# Substitutions in an antibody Fv designed against a Nocardioides ribonuclease

A loop glutamate, flanked by a phenylalanine and a glycine, is the most distinctive residue of this site on a ribonuclease from Nocardioides. In the starting antibody Fv, all three VH complementarity-determining regions (CDRs) converge on it. The structures and binding effects described here are all computed rather than measured.

Target sequence: MDHDGDTITLFGDDPSPSAVGSVATDETSDGVETGDIDPESGLPWVLQDELPVEAQATLALIDQGGPFPYPGKDGSTFGNFEGLLPDHPRGYYAEYTVITPGSSDRGARRIIAGDGGEYYWTEDHYESFARIARAAGTQQ

Starting design: VH: QVQLVQSGAEVKKPGASVKVSCKAFGYIIAKRNMHWVRQAPGQGLEWVGWIRRAKAKTNYAQKFQGRVTMTRDTSISTAYMELSRLRSDDTAVYYCARALLGKDGLDIWGQGTMVTVSS VL: DIQMTQSPSSVSASVGDRVTIACRASESIEDDLNWYQQRPGKAPQLLIYAADDLQSGVPSRFSGSGSGTDFTLTINSLQPEDFATYYCQQVYSDLSTFGGGTKLEIK

A model of the two together, with the target as the first chain:
């Protein structure tokens, strides 16, 4: 009575660490769901359509170049001081305020835009981030 | 309730090393950047370096390159700054300070550790 | 290294006065400027971050302004407890630097 040997079962049959050469475009969300992990950043995905309407409005303002609600702050360099986003030279990331309804100050909500066309969402004032999935042809 | 408590004063001879500890209470030290700042007697604040949240990466002011090492031990909630090849002009109070998320304003400071370097 | 120049190096003023302290960066630091108060014998305390954002618990008589290279800390209606030395700090670069300080003396 021959049992499938425990030595034929291999984990990591696909040990393809060379994903570097096949880095996908940062701007597609085909097949991702909110909560899936983005392998490039190690951050969870969030679908654009599942963001608060204020965050969706900020994305539209970024696309059209403003005007922004805090012009002295919005569009300024985000330093990525904690290193929670992928490493890039200074100036790669810009930050934008997302209005918090009922707040008299800028609140805790931000969108971070990378030069490569990637976007990140924080609602806890930089404590944690999710990557925004912006599908081609996504409206609103 | 958040505080940083540093090790006691040190007296050292030129050429020695000093290791200052900074124990964090009320937060997780691995979740925040930490800066080290010194102040010589009667002088201003001088930035020494920092240890970052992600991967514990460090940057040091140019004048301390090769002489300073910043580390942390999350199991005992403690950060360290070690300065080697001490000179008399390293005599100063050394502070650890926690950074705000995203902006690196230093919102919580240790009480300071006096390091005196004399022959 | 980005040089931070504070002026004046010291100032004397009376309770109730408005005091303005300047900080100039050798190159643009956008709004990545912090202000600290240090009372004699004490560790510094954060007053303002990101040029004009008031730290929690800091009295509203303190305010910051500026961007780029020129920054100002303003204290309205000076109080006796405001006797201290004030420092600016840039955190724009991975290698942060402080200004030389401004000592505020209360008459």
């Amino acid at each position: 009575m021959d049992h499938d040997g425990d030595t034929i079962t291999l984990f990591g049959d696909d040990p393809s660490p060379s994903a570097v050469g096949s880095v996908a475009t940062d701007e597609t969300s085909d097949g991702v769901e909110t909560g899936d992990i983005d392998p490039e950043s190690g951050l969870p995905w969030v679908l654009q359509d599942e963001l608060p309407v204020e965050a969706q409005a900020t994305l539209a303002l970024i696309d059209q170049g403003g005007p922004f609600p805090y012009p002295g702050k919005d569009g300024s360099t985000f330093g990525n001081f904690e290193g929670l986003l992928p490493d890039h030279p200074r100036g790669y990331y810009a930050e934008y305020t997302v209005i918090t309804p009922g707040s008299s100050d800028r609140g805790a909500r931000r969108i971070i835009a990378g030069d490569g066309g990637e976007y990140y969402w924080t609602e806890d004032h930089y404590e944690s981030f999710a990557r925004i999935a912006r599908a081609a042809g996504t409206q609103q | 309730q958040v505080q940083l408590v540093q090790s006691g004063a040190e007296v050292k001879k030129p050429g020695a090393s000093v290791k200052v500890s900074c124990k964090a209470f009320g937060y997780i030290i691995a979740k925040r950047n930490m800066h080290w700042v010194r102040q010589a007697p009667g002088q201003g604040l001088e930035w020494v370096g920092w240890i970052r949240r992600a991967k514990a990466k460090t940057n040091y002011a140019q004048k301390f390159q090769g002489r300073v090492t910043m580390t942390r031990d999350t199991s005992i909630s403690t950060a360290y700054m070690e300065l080697s090849r001490l000179r008399s002009d390293d005599t100063a109070v050394y502070y650890c300070a926690r950074a705000l998320l995203g902006k690196d304003g230093l919102d919580i400071w240790g009480q300071g550790t006096m390091v005196t370097v004399s022959s | 290294d980005i040089q931070m120049t504070q002026s004046p190096s010291s100032v004397s003023a009376s309770v109730g006065d408005r005091v303005t302290i300047a900080c100039r960066a050798s190159e643009s630091i956008e709004d990545d400027l912090n202000w600290y108060q240090q009372r004699p014998g004490k560790a510094p305390q954060l007053l303002i971050y990101a040029a004009d954002d008031l730290q929690s618990g800091v009295p509203s008589r303190f305010s910051g302004s500026g961007s780029g290279t020129d920054f100002t800390l303003t204290i309205n209606s000076l109080q006796p407890e405001d006797f201290a030395t004030y420092y600016c700090q840039q955190v724009y670069s991975d290698l942060s630097t402080f200004g030389g300080g401004t000592k505020l003396e209360i008459k």

Numbering is sequential along each chain. Binder residues are marked VH or VL, and each mutant is built on and compared with the current lead, initially the starting design.

The glutamate is target E82. Its neighbour, target F81, lies against VH W50 and VH D104, while acidic VL residues form salt bridges with target K73 and R90.

## 1. VH R52F

VH R52F, in CDR-H2, is predicted to be harmful. Both arginine and phenylalanine only graze target F81, so these contacts do not explain the loss. The arginine stays.

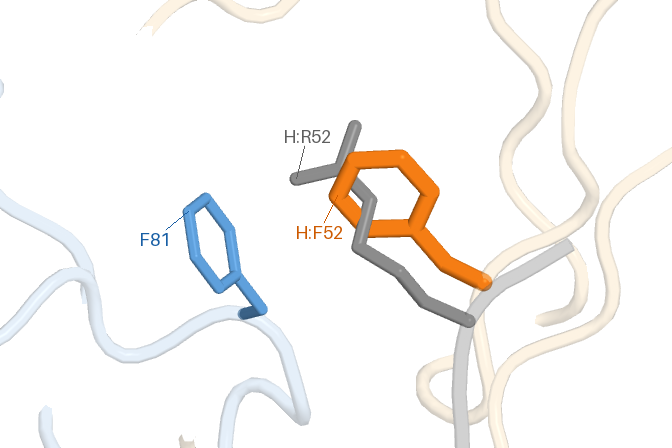
VH R52F beside target F81, with the old side chain in gray, the new one in orange and the target in blue. Throughout, dashed lines are the polar contacts of just the one model drawn; a bond that most other predictions lack is treated as absent in the text.

## 2. VL D53E

VL D53E, in CDR-L2, comes out about level in the prediction. The aspartate forms a salt bridge with target K73, whereas the longer glutamate pairs with target R106. One ion pair appears to be worth about as much as the other, and the substitution is not kept.

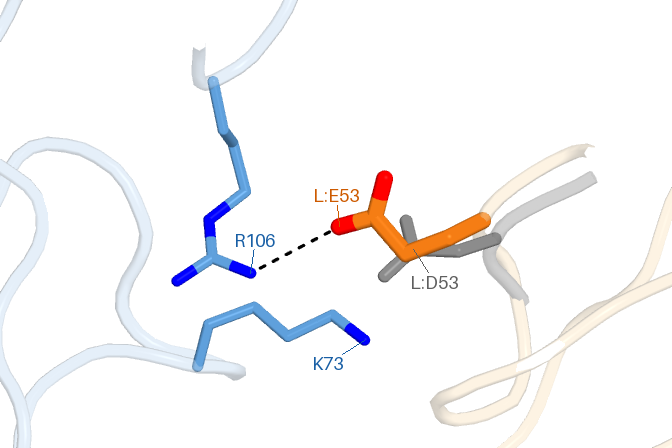
VL D53E with target K73 and R106.

## 3. VH G102T

The predicted effect of VH G102T, in CDR-H3, is strongly negative. The glycine backbone hydrogen-bonds to target E82, but the mutant cannot be placed reliably on the target, leaving no new contacts to interpret. Threonine branches next to the backbone and may disfavour the loop shape needed here. The glycine is retained.

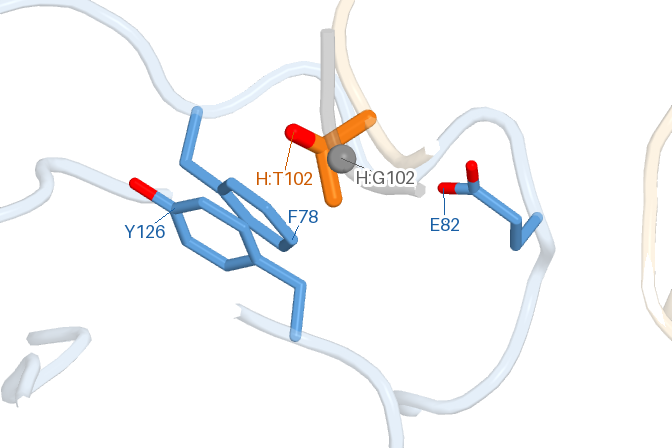
VH G102T with target F78, E82 and Y126.

## 4. VH K55D + VH L100I

VH K55D + VH L100I comes out ahead in the prediction and becomes the current lead. VH position 55, in CDR-H2, has no persistent target contact with either side chain, and VH position 100, in CDR-H3, only brushes target E82 before and after.

Elsewhere, VH R52 now rests against target G83, VH D104 no longer sits close to the like charge of target E82, and VH L101 loses its packing against that glutamate. Any benefit is probably indirect, and this mutant alone cannot assign it to either substitution.

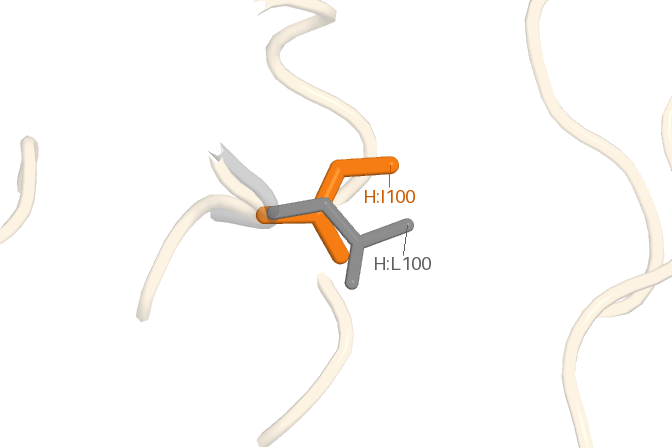
VH L100I, with no target residue near enough to be drawn.

## 5. VH R52H + VL A50E

VH R52H + VL A50E falls far behind in the prediction and is discarded. In the current lead, VH R52 lies against target E82 and G83 and forms a salt bridge with target D87. Histidine replaces these contacts with a hydrogen bond to the target F81 backbone.

In CDR-L2, VL A50 scarcely reaches target K73. Glutamate adds a backbone hydrogen bond to that lysine and salt bridges to target K73 and R106, but also approaches the negative charge of target E95. The pose shifts, with VH N33 and VH D104 losing contacts to target F81, and VL E30 its salt bridge to target R90. The new ion pairs apparently cannot compensate, although either substitution could be responsible.

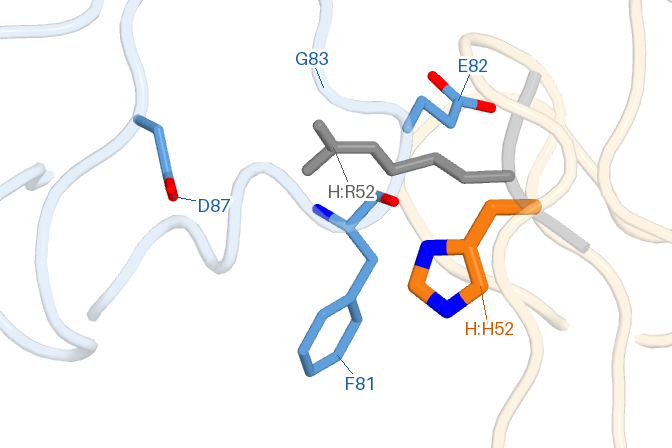
VH R52H with target F81, E82, G83 and D87.

## 6. VH G102D + VL E30T

VH G102D + VL E30T is predicted to be harmless, with no clear gain. VH D102 keeps the backbone hydrogen bond to target E82 and adds packing against target F78 and Y126, but brings its charge near target E95. In CDR-L1, VL T30 gives up the glutamate's hydrogen bond to target T77 and salt bridge to target R90. Gains and losses may cancel, and neither substitution is kept.

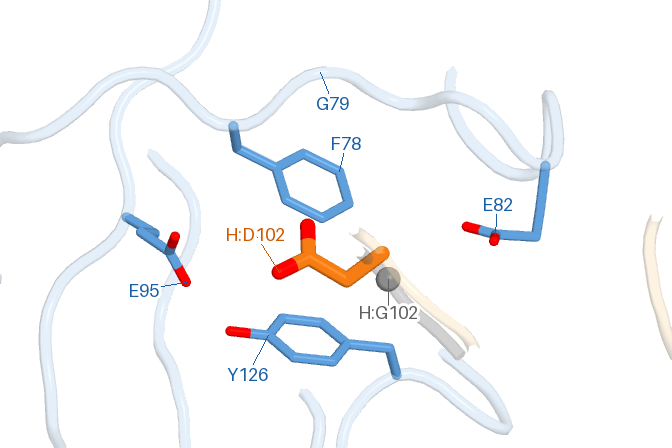
VH G102D with target F78, G79, E82, E95 and Y126.

## 7. VL E30D + VL D53T

The predicted effect of VL E30D + VL D53T is neutral. The shorter VL D30 still reaches target T77 and R90, while VL T53 loses the salt bridge to target K73. Together with mutant 2, this suggests that the bridge is dispensable, perhaps because VL D52 also pairs with that lysine. The current lead is unchanged.

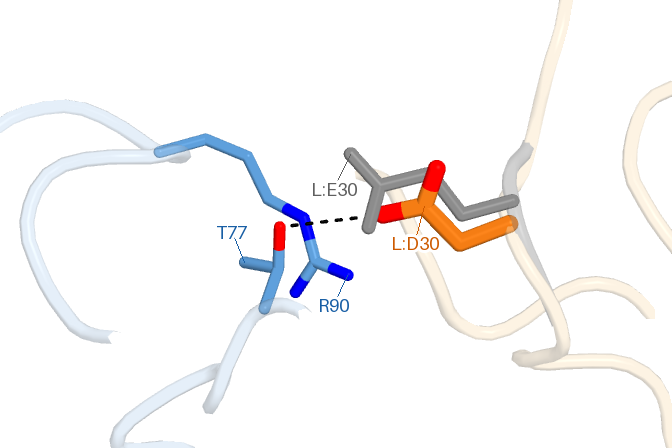
VL E30D with target T77 and R90.

## 8. VL Y92Q

VL Y92Q, in CDR-L3, roughly ties with the current lead in the prediction and is not adopted. Both residues lie against target R90, and glutamine adds hydrogen bonds through its backbone and side chain. These may bring little because polar groups must give up bonds to water to form them.

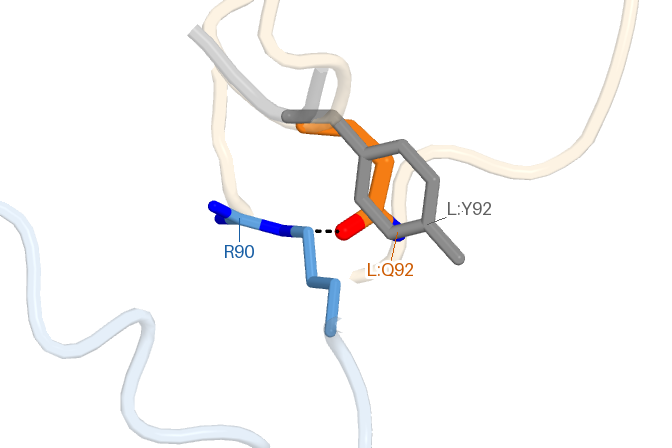
VL Y92Q with target R90.

## 9. VH I100L

The reversion VH I100L is predicted to be neutral. Either isomer makes only marginal contact with target E82, and VH R53 gains a salt bridge to that residue. Because this mutant retains VH K55D, that substitution is the likelier source of the gain in mutant 4. It has no steady contact that would explain why. The current lead keeps VH I100.

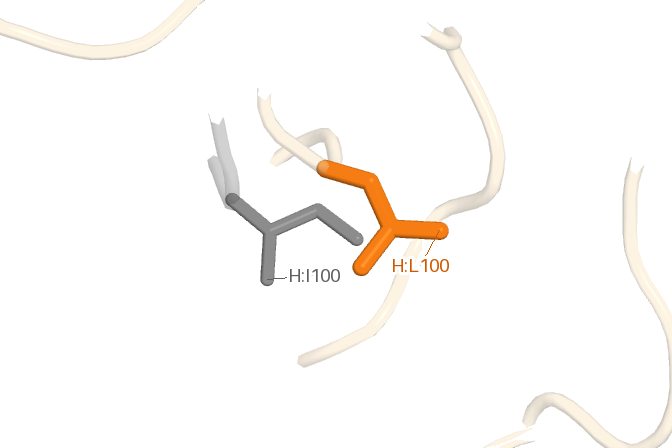
VH I100L, with no target residue close enough to appear.

## 10. VH K103R + VL Y92F

VH K103R + VL Y92F comes out about even in the prediction. In CDR-H3, arginine preserves the lysine's salt bridge to target E95 but not its packing against target Y126. VL F92 lies against target R90 as the tyrosine does. Conserving the charge and the ring seems sufficient, and neither substitution is carried forward.

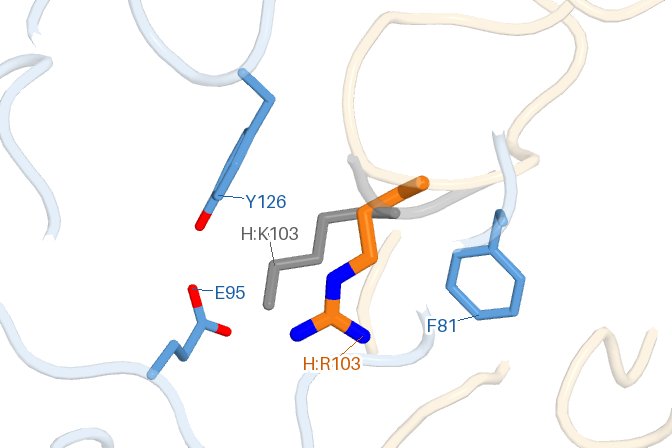
VH K103R with target F81, E95 and Y126.

## 11. VH G102H

VH G102H is predicted to be helpful and joins the current lead. Histidine keeps the backbone hydrogen bond to target E82, fits against target F78, E95 and Y126, and hydrogen-bonds to the latter two. VH L101 gains packing against target E82 and Y126, although VH K103 loses its salt bridge to target E95.

A polar ring plausibly suits this aromatic and acidic patch, filling space without the negative charge of aspartate or the early branching of threonine.

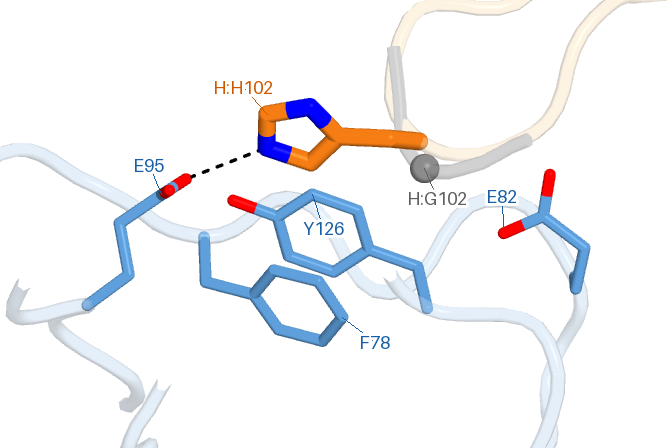
VH G102H with target F78, E82, E95 and Y126.

## 12. VH R53K

For VH R53K, in CDR-H2, the predicted effect is negligible. Like arginine, lysine lies along target E82 and L84 and hydrogen-bonds to the target E127 backbone, though VH L101 loses its packing against target Y126. Either long, basic side chain appears to serve, and the arginine stays.

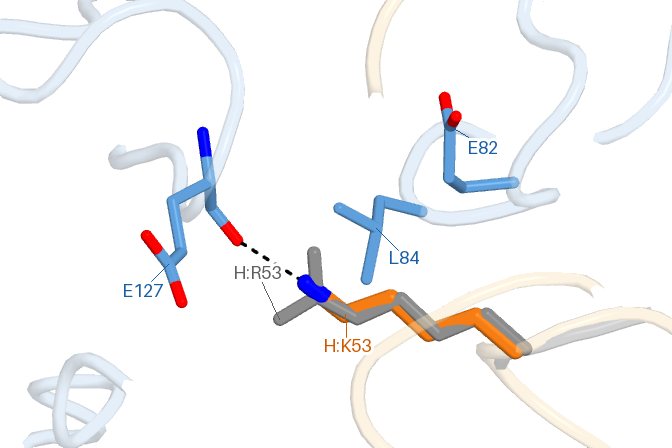
VH R53K with target E82, L84 and E127, the old binder superimposed on the new pose.

## 13. VH H102G + VL D32F

The predicted effect of VH H102G + VL D32F is positive, making this mutant the current lead. Returning to glycine removes the histidine's side-chain contacts, while VH K103 regains its salt bridge to target E95 and rests against target Y126.

In CDR-L1, VL D32F trades a salt bridge with target R90 for packing across target T77, G79, F81 and R90. VL Y92 gains a backbone hydrogen bond to that arginine, and VL E30 loses its salt bridge to it.

Only VL D32F separates this design from mutant 4, which mutant 11 already outranks, so the phenylalanine accounts for the advance over that earlier lead. Covering this patch with a ring is probably worth more than the lost ion pairs.

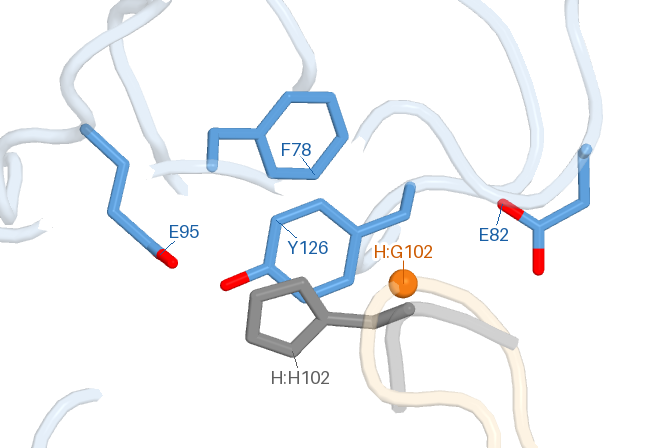
VH H102G with target F78, E82, E95 and Y126.

## 14. VL Y92F

VL Y92F on its own is predicted to be harmless but brings no advantage, and it is not kept. The packing and backbone hydrogen bond to target R90 both persist, suggesting that the tyrosine hydroxyl contributes little.

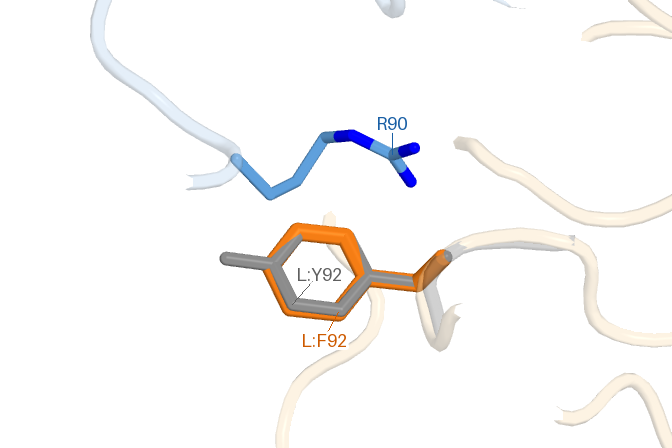
VL Y92F with target R90.

## The final design

Mutant 13 is the best design overall, carrying VH K55D + VH L100I + VL D32F. It comes out far ahead of the starting design in the prediction, and its interface is modelled with confidence.

Final design: VH: QVQLVQSGAEVKKPGASVKVSCKAFGYIIAKRNMHWVRQAPGQGLEWVGWIRRADAKTNYAQKFQGRVTMTRDTSISTAYMELSRLRSDDTAVYYCARAILGKDGLDIWGQGTMVTVSS VL: DIQMTQSPSSVSASVGDRVTIACRASESIEDFLNWYQQRPGKAPQLLIYAADDLQSGVPSRFSGSGSGTDFTLTINSLQPEDFATYYCQQVYSDLSTFGGGTKLEIK

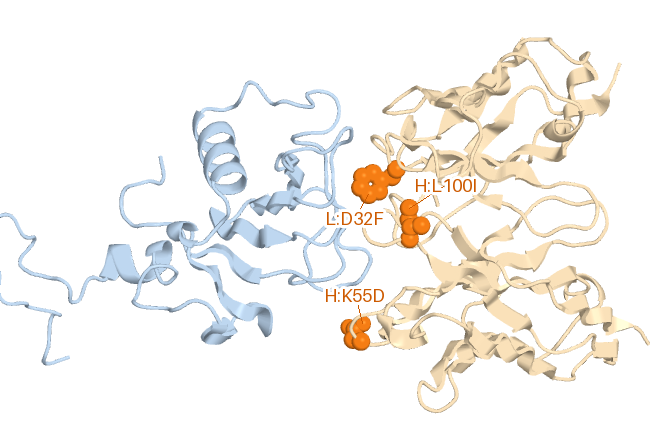
The whole final complex, with the target in pale blue, the binder in pale orange and side chains that differ from the start as orange spheres.

## What this target wants from a binder

The predictions favor a binder that encloses the target loop around F81 and E82. VH N33, A54 and G102 supply hydrogen bonds, while VH W50, L101 and D104 and VL V91 supply packing. At VL 32, phenylalanine is preferred to aspartate and extends that cover to target T77, G79 and R90.

Arginine is favored at VH 52, within reach of target D87, and aspartate probably at VH 55. Either lysine or arginine serves at VH 53 and VH 103. At VH 102, glycine works and histidine is predicted to do better, although it is untested alongside VL F32. VL 92 accepts tyrosine, phenylalanine or glutamine, and VL 30 and VL 53 also appear tolerant.

The predictions argue against threonine at VH 102, phenylalanine at VH 52, and the combination VH R52H + VL A50E. They also show that an added salt bridge or hydrogen bond does not by itself raise predicted affinity at this site.